A nanobody against a YdhG-like protein

The target is a YdhG-like domain-containing protein from Bacillales.

Target sequence: MHPVKDPQVDEFIERLENPVQDIVSELRTLVFEAYPEMDEGFKWDKPSYAKEGLVCYMQTAKGHVNFGFYRGAELRDESNLLEGDGKKMRHVRLNRTDEIKSDELKLLIWDAVELNRK

Starting nanobody, numbered sequentially along the chain: QVQLQESGGGLVQPGGSLRLSCSASGSISSDAYFGWYRQALGKQRELVANIAPSGSAYYIDSVKGRFTISRDNAKNMVYLQMNSLKPEDTAVYFCNAGQRLPSTGGRAYEYWGQGTQVTVSS

Predicted starting complex, target first:
Amino acid sequence: MHPVKDPQVDEFIERLENPVQDIVSELRTLVFEAYPEMDEGFKWDKPSYAKEGLVCYMQTAKGHVNFGFYRGAELRDESNLLEGDGKKMRHVRLNRTDEIKSDELKLLIWDAVELNRK
Amino acid sequence: QVQLQESGGGLVQPGGSLRLSCSASGSISSDAYFGWYRQALGKQRELVANIAPSGSAYYIDSVKGRFTISRDNAKNMVYLQMNSLKPEDTAVYFCNAGQRLPSTGGRAYEYWGQGTQVTVSS
Repeated sequence: MHPVKDPQVDEFIERLENPVQDIVSELRTLVFEAYPEMDEGFKWDKPSYAKEGLVCYMQTAKGHVNFGFYRGAELRDESNLLEGDGKKMRHVRLNRTDEIKSDELKLLIWDAVELNRK
Repeated sequence: QVQLQESGGGLVQPGGSLRLSCSASGSISSDAYFGWYRQALGKQRELVANIAPSGSAYYIDSVKGRFTISRDNAKNMVYLQMNSLKPEDTAVYFCNAGQRLPSTGGRAYEYWGQGTQVTVSS
């Protein structure tokens, strides 16, 4: 199965400066490694991912990326990666690519998709 | 109170197969997740596989295509079929059961078994 990448996300990534560009690029790869059939889009000025409902997004800032989960408050967070105090959304704050915990993030992505299948 | 008990571990040659079983006693929600974790000597415990109430399964890359997690809710059993075993699969394998809780940085309920040793050696 080949991922279907959104050209708007391609253009968004091209405009980013490092380290943010590298972080977003690696997270994008990770999302599709976790779920090759993930629906990628560009919503609310950021890369956004859905499968049977909203899953995750990449919120960029100067010098970091928040890898967010729309239903983060309902996720099992076995590695205690999620931050935030909103009603539903949670995120993992990433300042460098070596902070990306691939297996743990893939589990969160999988769990978020399963949450939508309820 | 939930208790989990693993069985089926043992010594096996490289390329061999083992089937681990996990029996769950007590009240477990029908929406619980089950998982298998492993801990090699001197290493941190790592996820191997997880199975959702829907029957959907997640595997770490190093075991994809070789291991299969399954559940039998009628018997309160969870299984891990391990094929094409390699020496790096040597570890104590733990069964886990958990449920989601709505919380900020909180915890699901988690129950752990005592573990069963798997040794892959020529």

All structures and binding effects here are computed, and none has been measured.

The starting design is our template, the one to beat. Take three mutations: serine 56 to threonine, leucine 101 to serine and proline 102 to serine. Ser56, in CDR2, hydrogen-bonds to the target's Trp110 and Glu114. In CDR3, Leu101 grazes the target's Ala73 and Pro102 has no lasting contact. Where does this variant land relative to the template?

On par in predicted binding, so the template stays. Thr56 packs against both target residues but bonds only to Glu114. Ser101 bonds to Ala73's backbone, Ser102 remains free, and the binder's Arg100 nears the target's like-charged Lys118. Gains and losses may cancel.

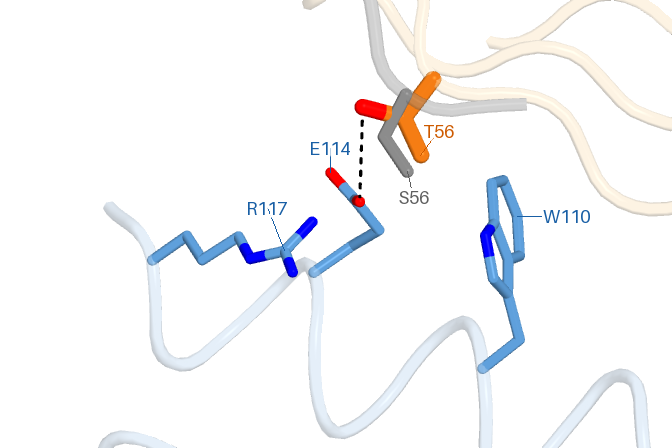
Serine 56 to threonine beside the target's Trp110, Glu114 and Arg117, with the old side chain gray, the new one orange and target residues blue. The close-ups each come from a single predicted structure, whose polar contacts are dashed; the discussion ignores those that don't recur across predictions.

Would changing only that unengaged proline 102 to arginine leave the nanobody binding any differently?

Yes, more weakly in the prediction, and with no reliable pose. Lost contacts cannot explain this. Since serine was tolerated in the previous variant, arginine's bulk or charge is a likelier cause than the removal of proline.

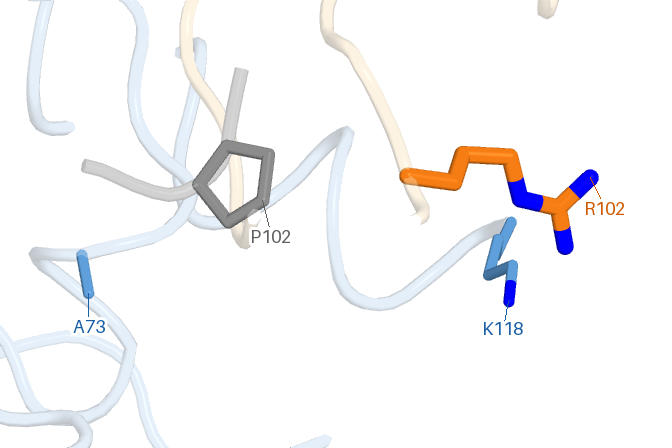
Proline 102 to arginine, overlaid on the template's pose near the target's Ala73 and Lys118.

Tyr33, in CDR1, rests against the target's Trp110 and hydrogen-bonds to its Asp111. Does tyrosine 33 to arginine weaken or strengthen the association?

It is predicted to weaken it, and the pose becomes uncertain. Arginine could pair with an aspartate, but it may be a poor substitute for an aromatic ring against tryptophan.

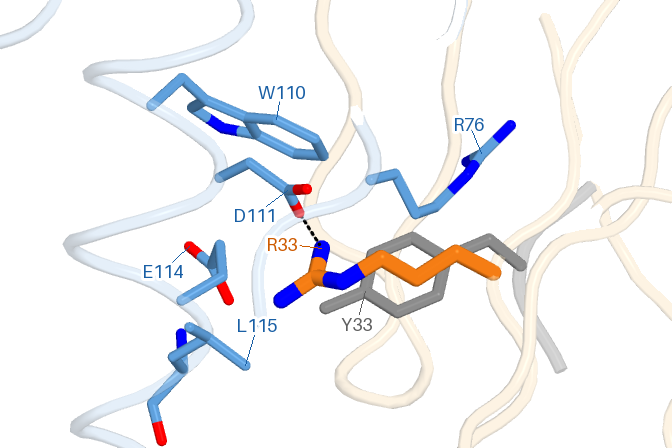
Tyrosine 33 to arginine among the target's Arg76, Trp110, Asp111 and Glu114.

Now combine serine 56 to proline, glutamine 99 to glutamate and threonine 104 to isoleucine. Ser56 has its bonds to the target's Trp110 and Glu114, while in CDR3 Gln99 brushes the target's Arg76 and Thr104 has no regular partner. Is binding gained or reduced?

Reduced, by the computation, which finds no dependable pose. Proline lacks the hydroxyl that serine and threonine share, and it constrains the backbone. That is a plausible cause, though the other mutations could contribute.

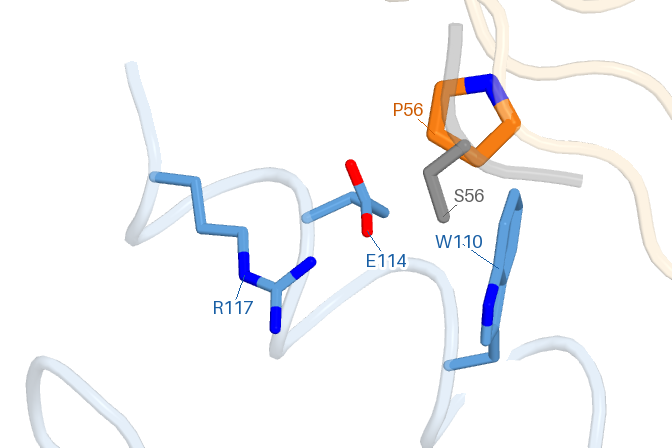
Serine 56 to proline beside the target's Trp110, Glu114 and Arg117.

Consider tyrosine 33 to glutamine, tyrosine 58 to alanine and serine 103 to tyrosine. Tyr33 meets the target's Trp110 and Asp111, and Tyr58, in CDR2, lies against its Lys106, Leu107 and Trp110. Ser103, in CDR3, makes no sustained contact. Would you expect these to loosen the binder's hold?

Yes, the modelled hold loosens, and the binder's placement is doubtful. Removing two rings from around the target's Trp110 probably costs packing, although we cannot divide the blame.

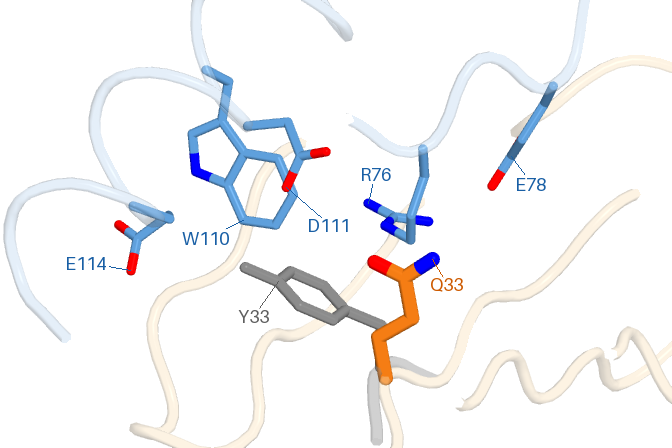
Tyrosine 33 to glutamine, overlaid on the template's pose near the target's Trp110, Asp111 and Glu114.

At the same three positions, try tyrosine 33 to asparagine, tyrosine 58 to alanine and serine 103 to asparagine. Does this tend to improve or spoil binding?

It tends to spoil predicted binding, again without a trustworthy pose. Both large and small replacements at 103 accompany a decline, which points toward what the variants share, the loss of both tyrosines.

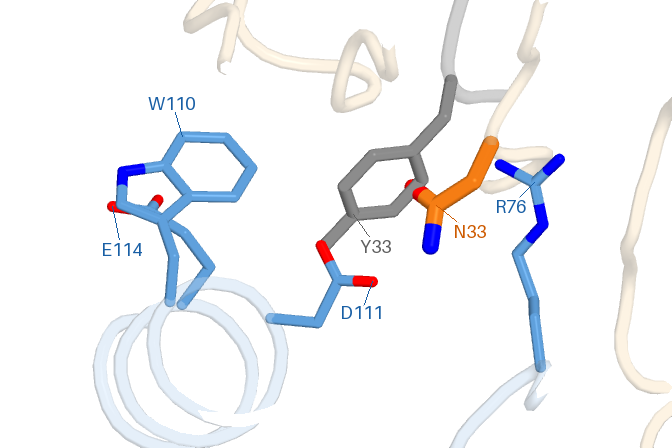
Tyrosine 33 to asparagine near the target's Arg76, Trp110, Asp111 and Glu114.

Ser54, in CDR2, hydrogen-bonds to the target's Glu114. Where does serine 54 to valine land relative to the template?

Below it in predicted binding, with the pose unresolved. Valine cannot make that bond, and its branched hydrocarbon likely suits a carboxylate neighbor poorly. The starting design is still our template.

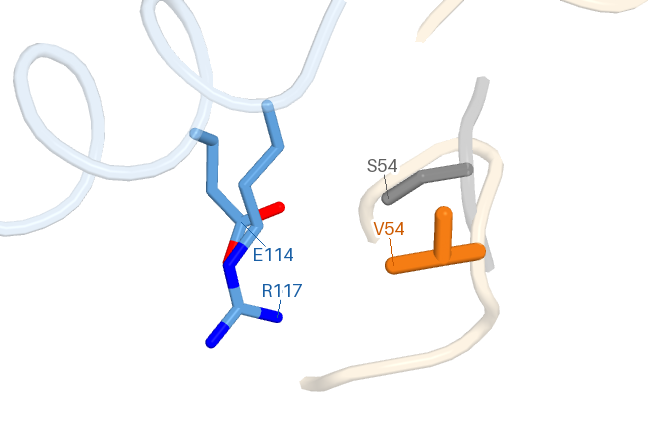
Serine 54 to valine beside the target's Glu114 and Arg117.

In CDR3, take glycine 98 to aspartate and glutamate 110 to aspartate. Gly98 has no stable contact, and the binder's Glu110 sits near the target's Glu78, negative against negative. Would this pair leave the nanobody binding any differently?

Yes, far more strongly in the prediction, and this becomes the template. Both aspartates form salt bridges with the target's Arg76, and Asp98 also packs against it. The binder's Tyr33 adds contact with the target's Glu114. Shortening the acid at 110 appears to exchange repulsion for attraction while Asp98 gives the arginine a second partner, but the credit belongs to the pair.

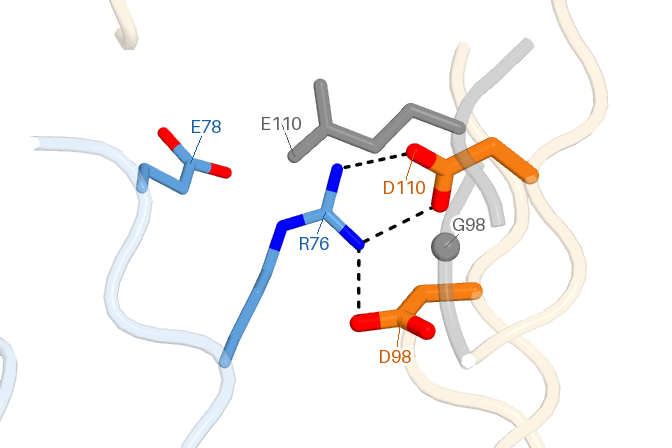
Glycine 98 to aspartate and glutamate 110 to aspartate, with the target's Arg76 and Glu78.

Add aspartate 31 to glutamine, asparagine 50 to proline and tyrosine 58 to lysine. Asp31, in CDR1, skims the target's Lys118, and Asn50, in CDR2, packs against its Trp110. Tyr58 covers the target's Lys106, Leu107 and Trp110 and here also bonds to the backbone of its Asp103. Does the variant weaken or strengthen the association?

It strengthens the computed association, so all three mutations enter the template. Gln31 stays peripheral, Pro50 packs against Trp110, and Lys58 keeps only Leu107 and Trp110. These contacts do not explain the gain. Proline's nonpolar ring may suit tryptophan, but its effect is not isolated.

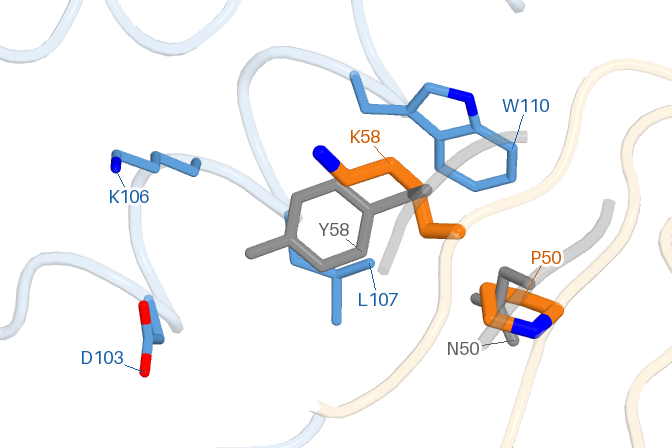
Tyrosine 58 to lysine and asparagine 50 to proline, with the target's Asp103, Lys106, Leu107 and Trp110.

Lys58 now lies along the target's Leu107 and Trp110. Is binding gained or reduced with lysine 58 to asparagine?

Predicted binding is reduced. Asn58 touches the same two residues, and the binder's Tyr33 loses its bond to the target's Asp111. A short, polar amide probably covers this hydrophobic patch less well than lysine's long carbon chain.

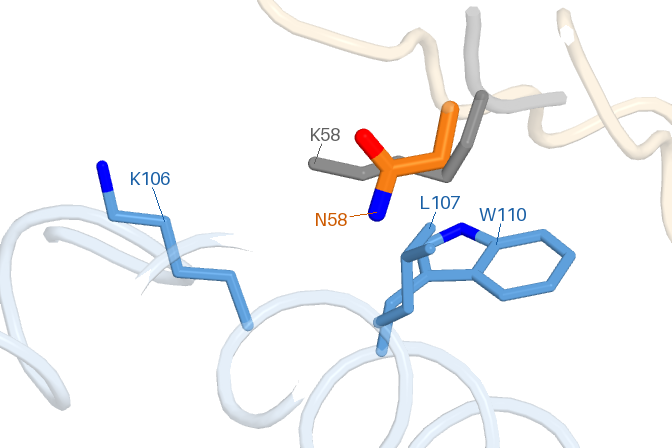
Lysine 58 to asparagine against the target's Lys106, Leu107 and Trp110.

Would you expect lysine 58 to phenylalanine, on that same patch, to loosen the hold?

No, the modelled hold tightens, and Phe58 joins the template. The ring packs against the target's Lys106 as well as Leu107 and Trp110, likely offering more nonpolar surface and removing a positive charge near Lys106. The bond from the binder's Tyr33 to Asp111 disappears here too, so its loss alone is unlikely to explain the asparagine result.

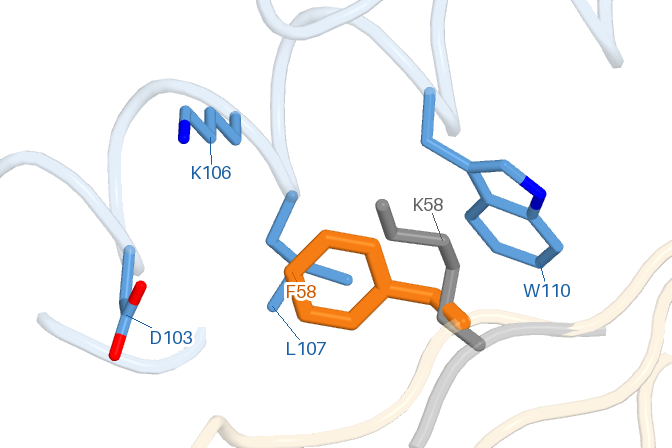
Lysine 58 to phenylalanine with the target's Asp103, Lys106, Leu107 and Trp110.

In this template, Tyr33 packs against the target's Trp110 and Glu114. Does tyrosine 33 to arginine tend to improve or spoil binding in these surroundings?

It tends to spoil it, the prediction says. Arg33 keeps Trp110 and forms salt bridges with the target's Glu78 and Asp111, but it approaches the target's positive Arg76. The binder's Arg100 loses its own bridge to Asp111, and its Leu47 leaves Glu78. New framework contacts with the target's Asp103 and Lys106 do not compensate. The added charge seems to compete with an existing pairing.

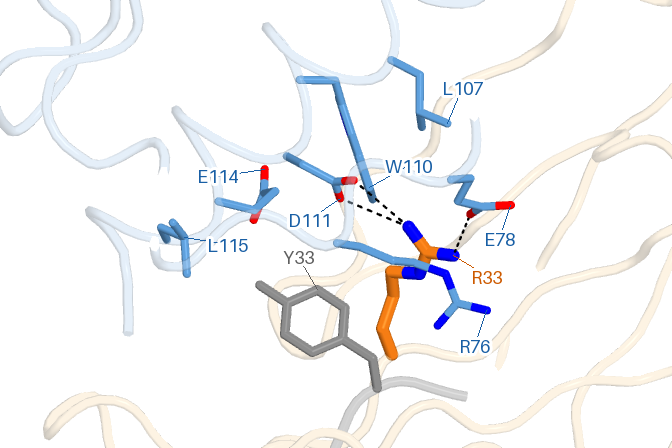
Tyrosine 33 to arginine among the target's Arg76, Glu78, Trp110, Asp111 and Glu114.

Gly106, in CDR3, lightly touches the target's Ala73, Glu74 and Leu75. Where does glycine 106 to leucine land?

Level with the template in predicted binding, so it is not kept. Leu106 only grazes Ala73, though the binder's Arg107 now packs against the target's Arg76. The leucine apparently finds little surface to bury.

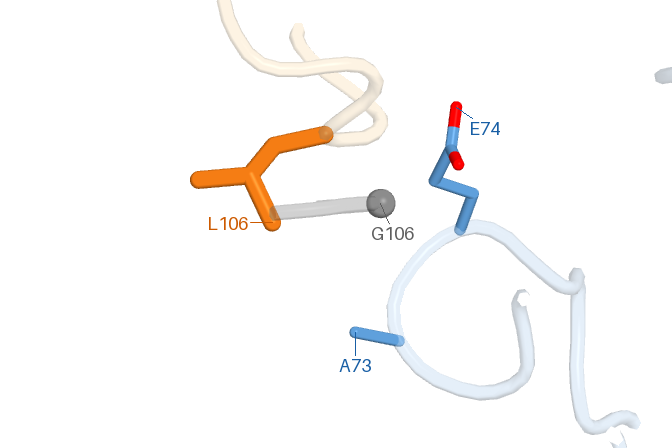
Glycine 106 to leucine near the target's Ala73 and Glu74.

Asp98 packs against the target's Arg76 and forms a salt bridge with it. Would aspartate 98 to glutamate leave the nanobody binding any differently?

No, predicted binding is essentially the same, and Asp98 stays. Glu98 preserves both interactions, with small contact changes in the framework. Here the charge seems to matter more than the exact reach.

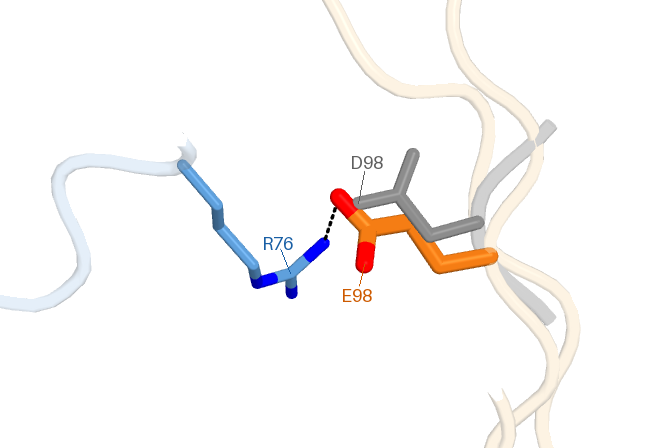
Aspartate 98 to glutamate beside the target's Arg76.

Take alanine 57 to glutamate with aspartate 110 to serine. Ala57, in CDR2, just reaches the target's Trp110, while the binder's Asp110 bridges to the target's Arg76. Does the variant weaken or strengthen the association?

It is predicted to do neither, and the template stands. Ser110 makes no lasting contact, and the binder's Tyr37 also loses a hydrogen bond to Arg76. Meanwhile Glu57 makes a backbone hydrogen bond to Trp110, the binder's Ser56 packs there, and its framework gains contacts with the target's Asp103. These may offset the losses, or Asp98 may be enough for Arg76.

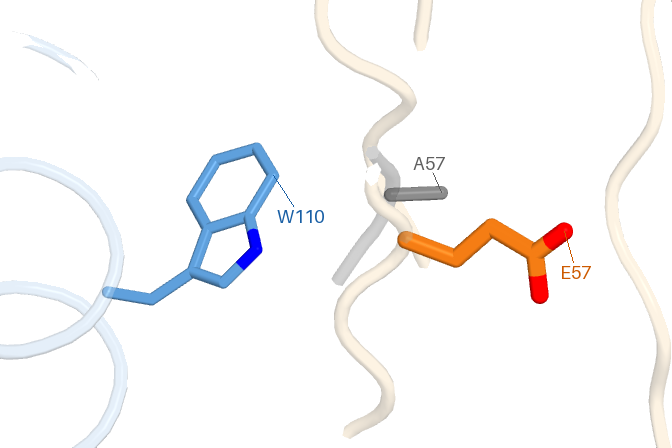
Alanine 57 to glutamate beside the target's Trp110.

Now pair aspartate 98 to proline with aspartate 110 to serine. Both aspartates form salt bridges with the target's Arg76. Is binding gained or reduced?

Greatly reduced, in the computation. Pro98 still packs against Arg76, but both bridges are gone, and added framework contacts with the target's Asp103 and Lys106 do not rescue it. Since Ser110 was tolerated in the previous variant, Arg76 appears to need at least one acidic partner, though proline may also distort the loop.

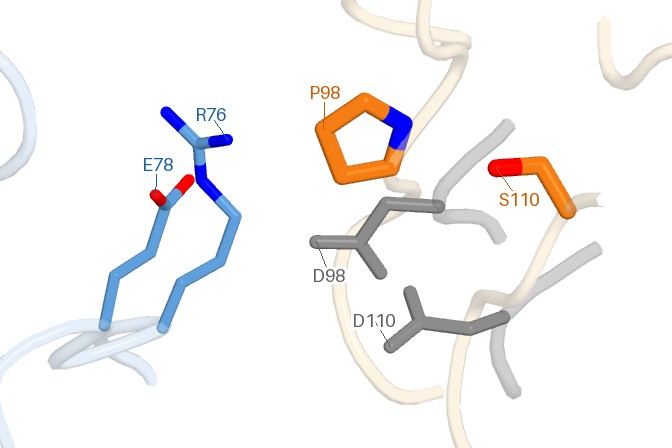
Aspartate 98 to proline and aspartate 110 to serine, with the target's Arg76 and Glu78.

Return to Tyr33, lying against the target's Trp110 and Glu114. Would you expect tyrosine 33 to lysine to loosen the hold?

Yes, it loosens in the prediction. Lys33 keeps Trp110 and bridges to the target's Asp111, but contact with Glu114 goes, as does the bridge from the binder's Arg100 to Asp111. As with arginine, the likely story is one salt bridge traded for another at the cost of a ring.

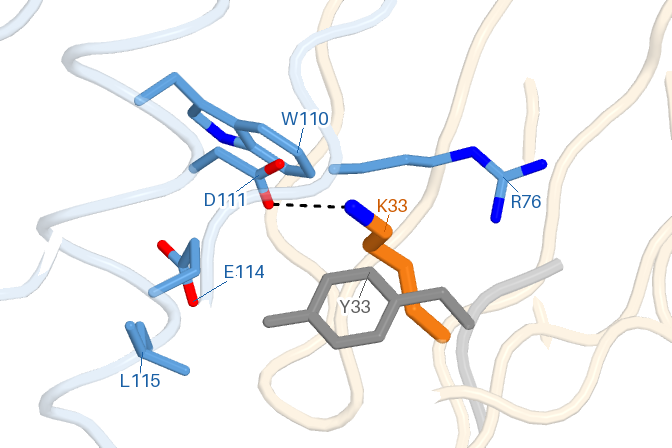
Tyrosine 33 to lysine among the target's Arg76, Trp110, Asp111 and Glu114.

The best design is therefore the template carrying Gln31, Pro50, Phe58, Asp98 and Asp110. It has a confidently modelled interface and is predicted to bind far better than the start.

Final sequence: QVQLQESGGGLVQPGGSLRLSCSASGSISSQAYFGWYRQALGKQRELVAPIAPSGSAFYIDSVKGRFTISRDNAKNMVYLQMNSLKPEDTAVYFCNADQRLPSTGGRAYDYWGQGTQVTVSS

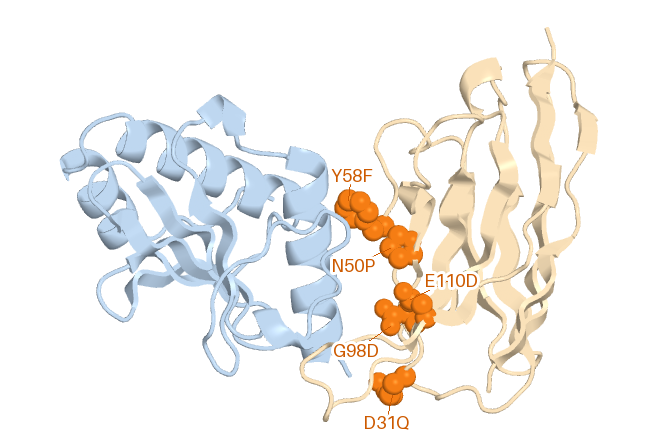
The final complex, with the target pale blue, the binder pale orange and side chains that differ from the start as orange spheres.

What does this target want from a binder? The predictions favor nonpolar cover for its helical Leu107 and Trp110. The binder's Tyr33, Pro50, Ala52 and Phe58 surround the tryptophan, with Phe58 and the framework's Leu47 on the leucine. At 58, phenylalanine beats lysine, which beats asparagine. At 33, no replacement tried matches tyrosine.

Around that patch, the predictions favor matched polar partners: small hydroxyl side chains at binder positions 54 and 56 for the target's Glu114, Arg100 for its Asp111, and Tyr37 for its Arg76 and Glu78. The largest predicted gain comes with acids facing Arg76, where aspartate or glutamate serves at 98, supported by aspartate at 110.

They argue against leaving Arg76 without an acid, placing a positive charge at 33, removing the rings at 33 and 58 together, or using valine at 54 or arginine at 102. Proline at 56 is suspect too, although it appears only alongside other mutations.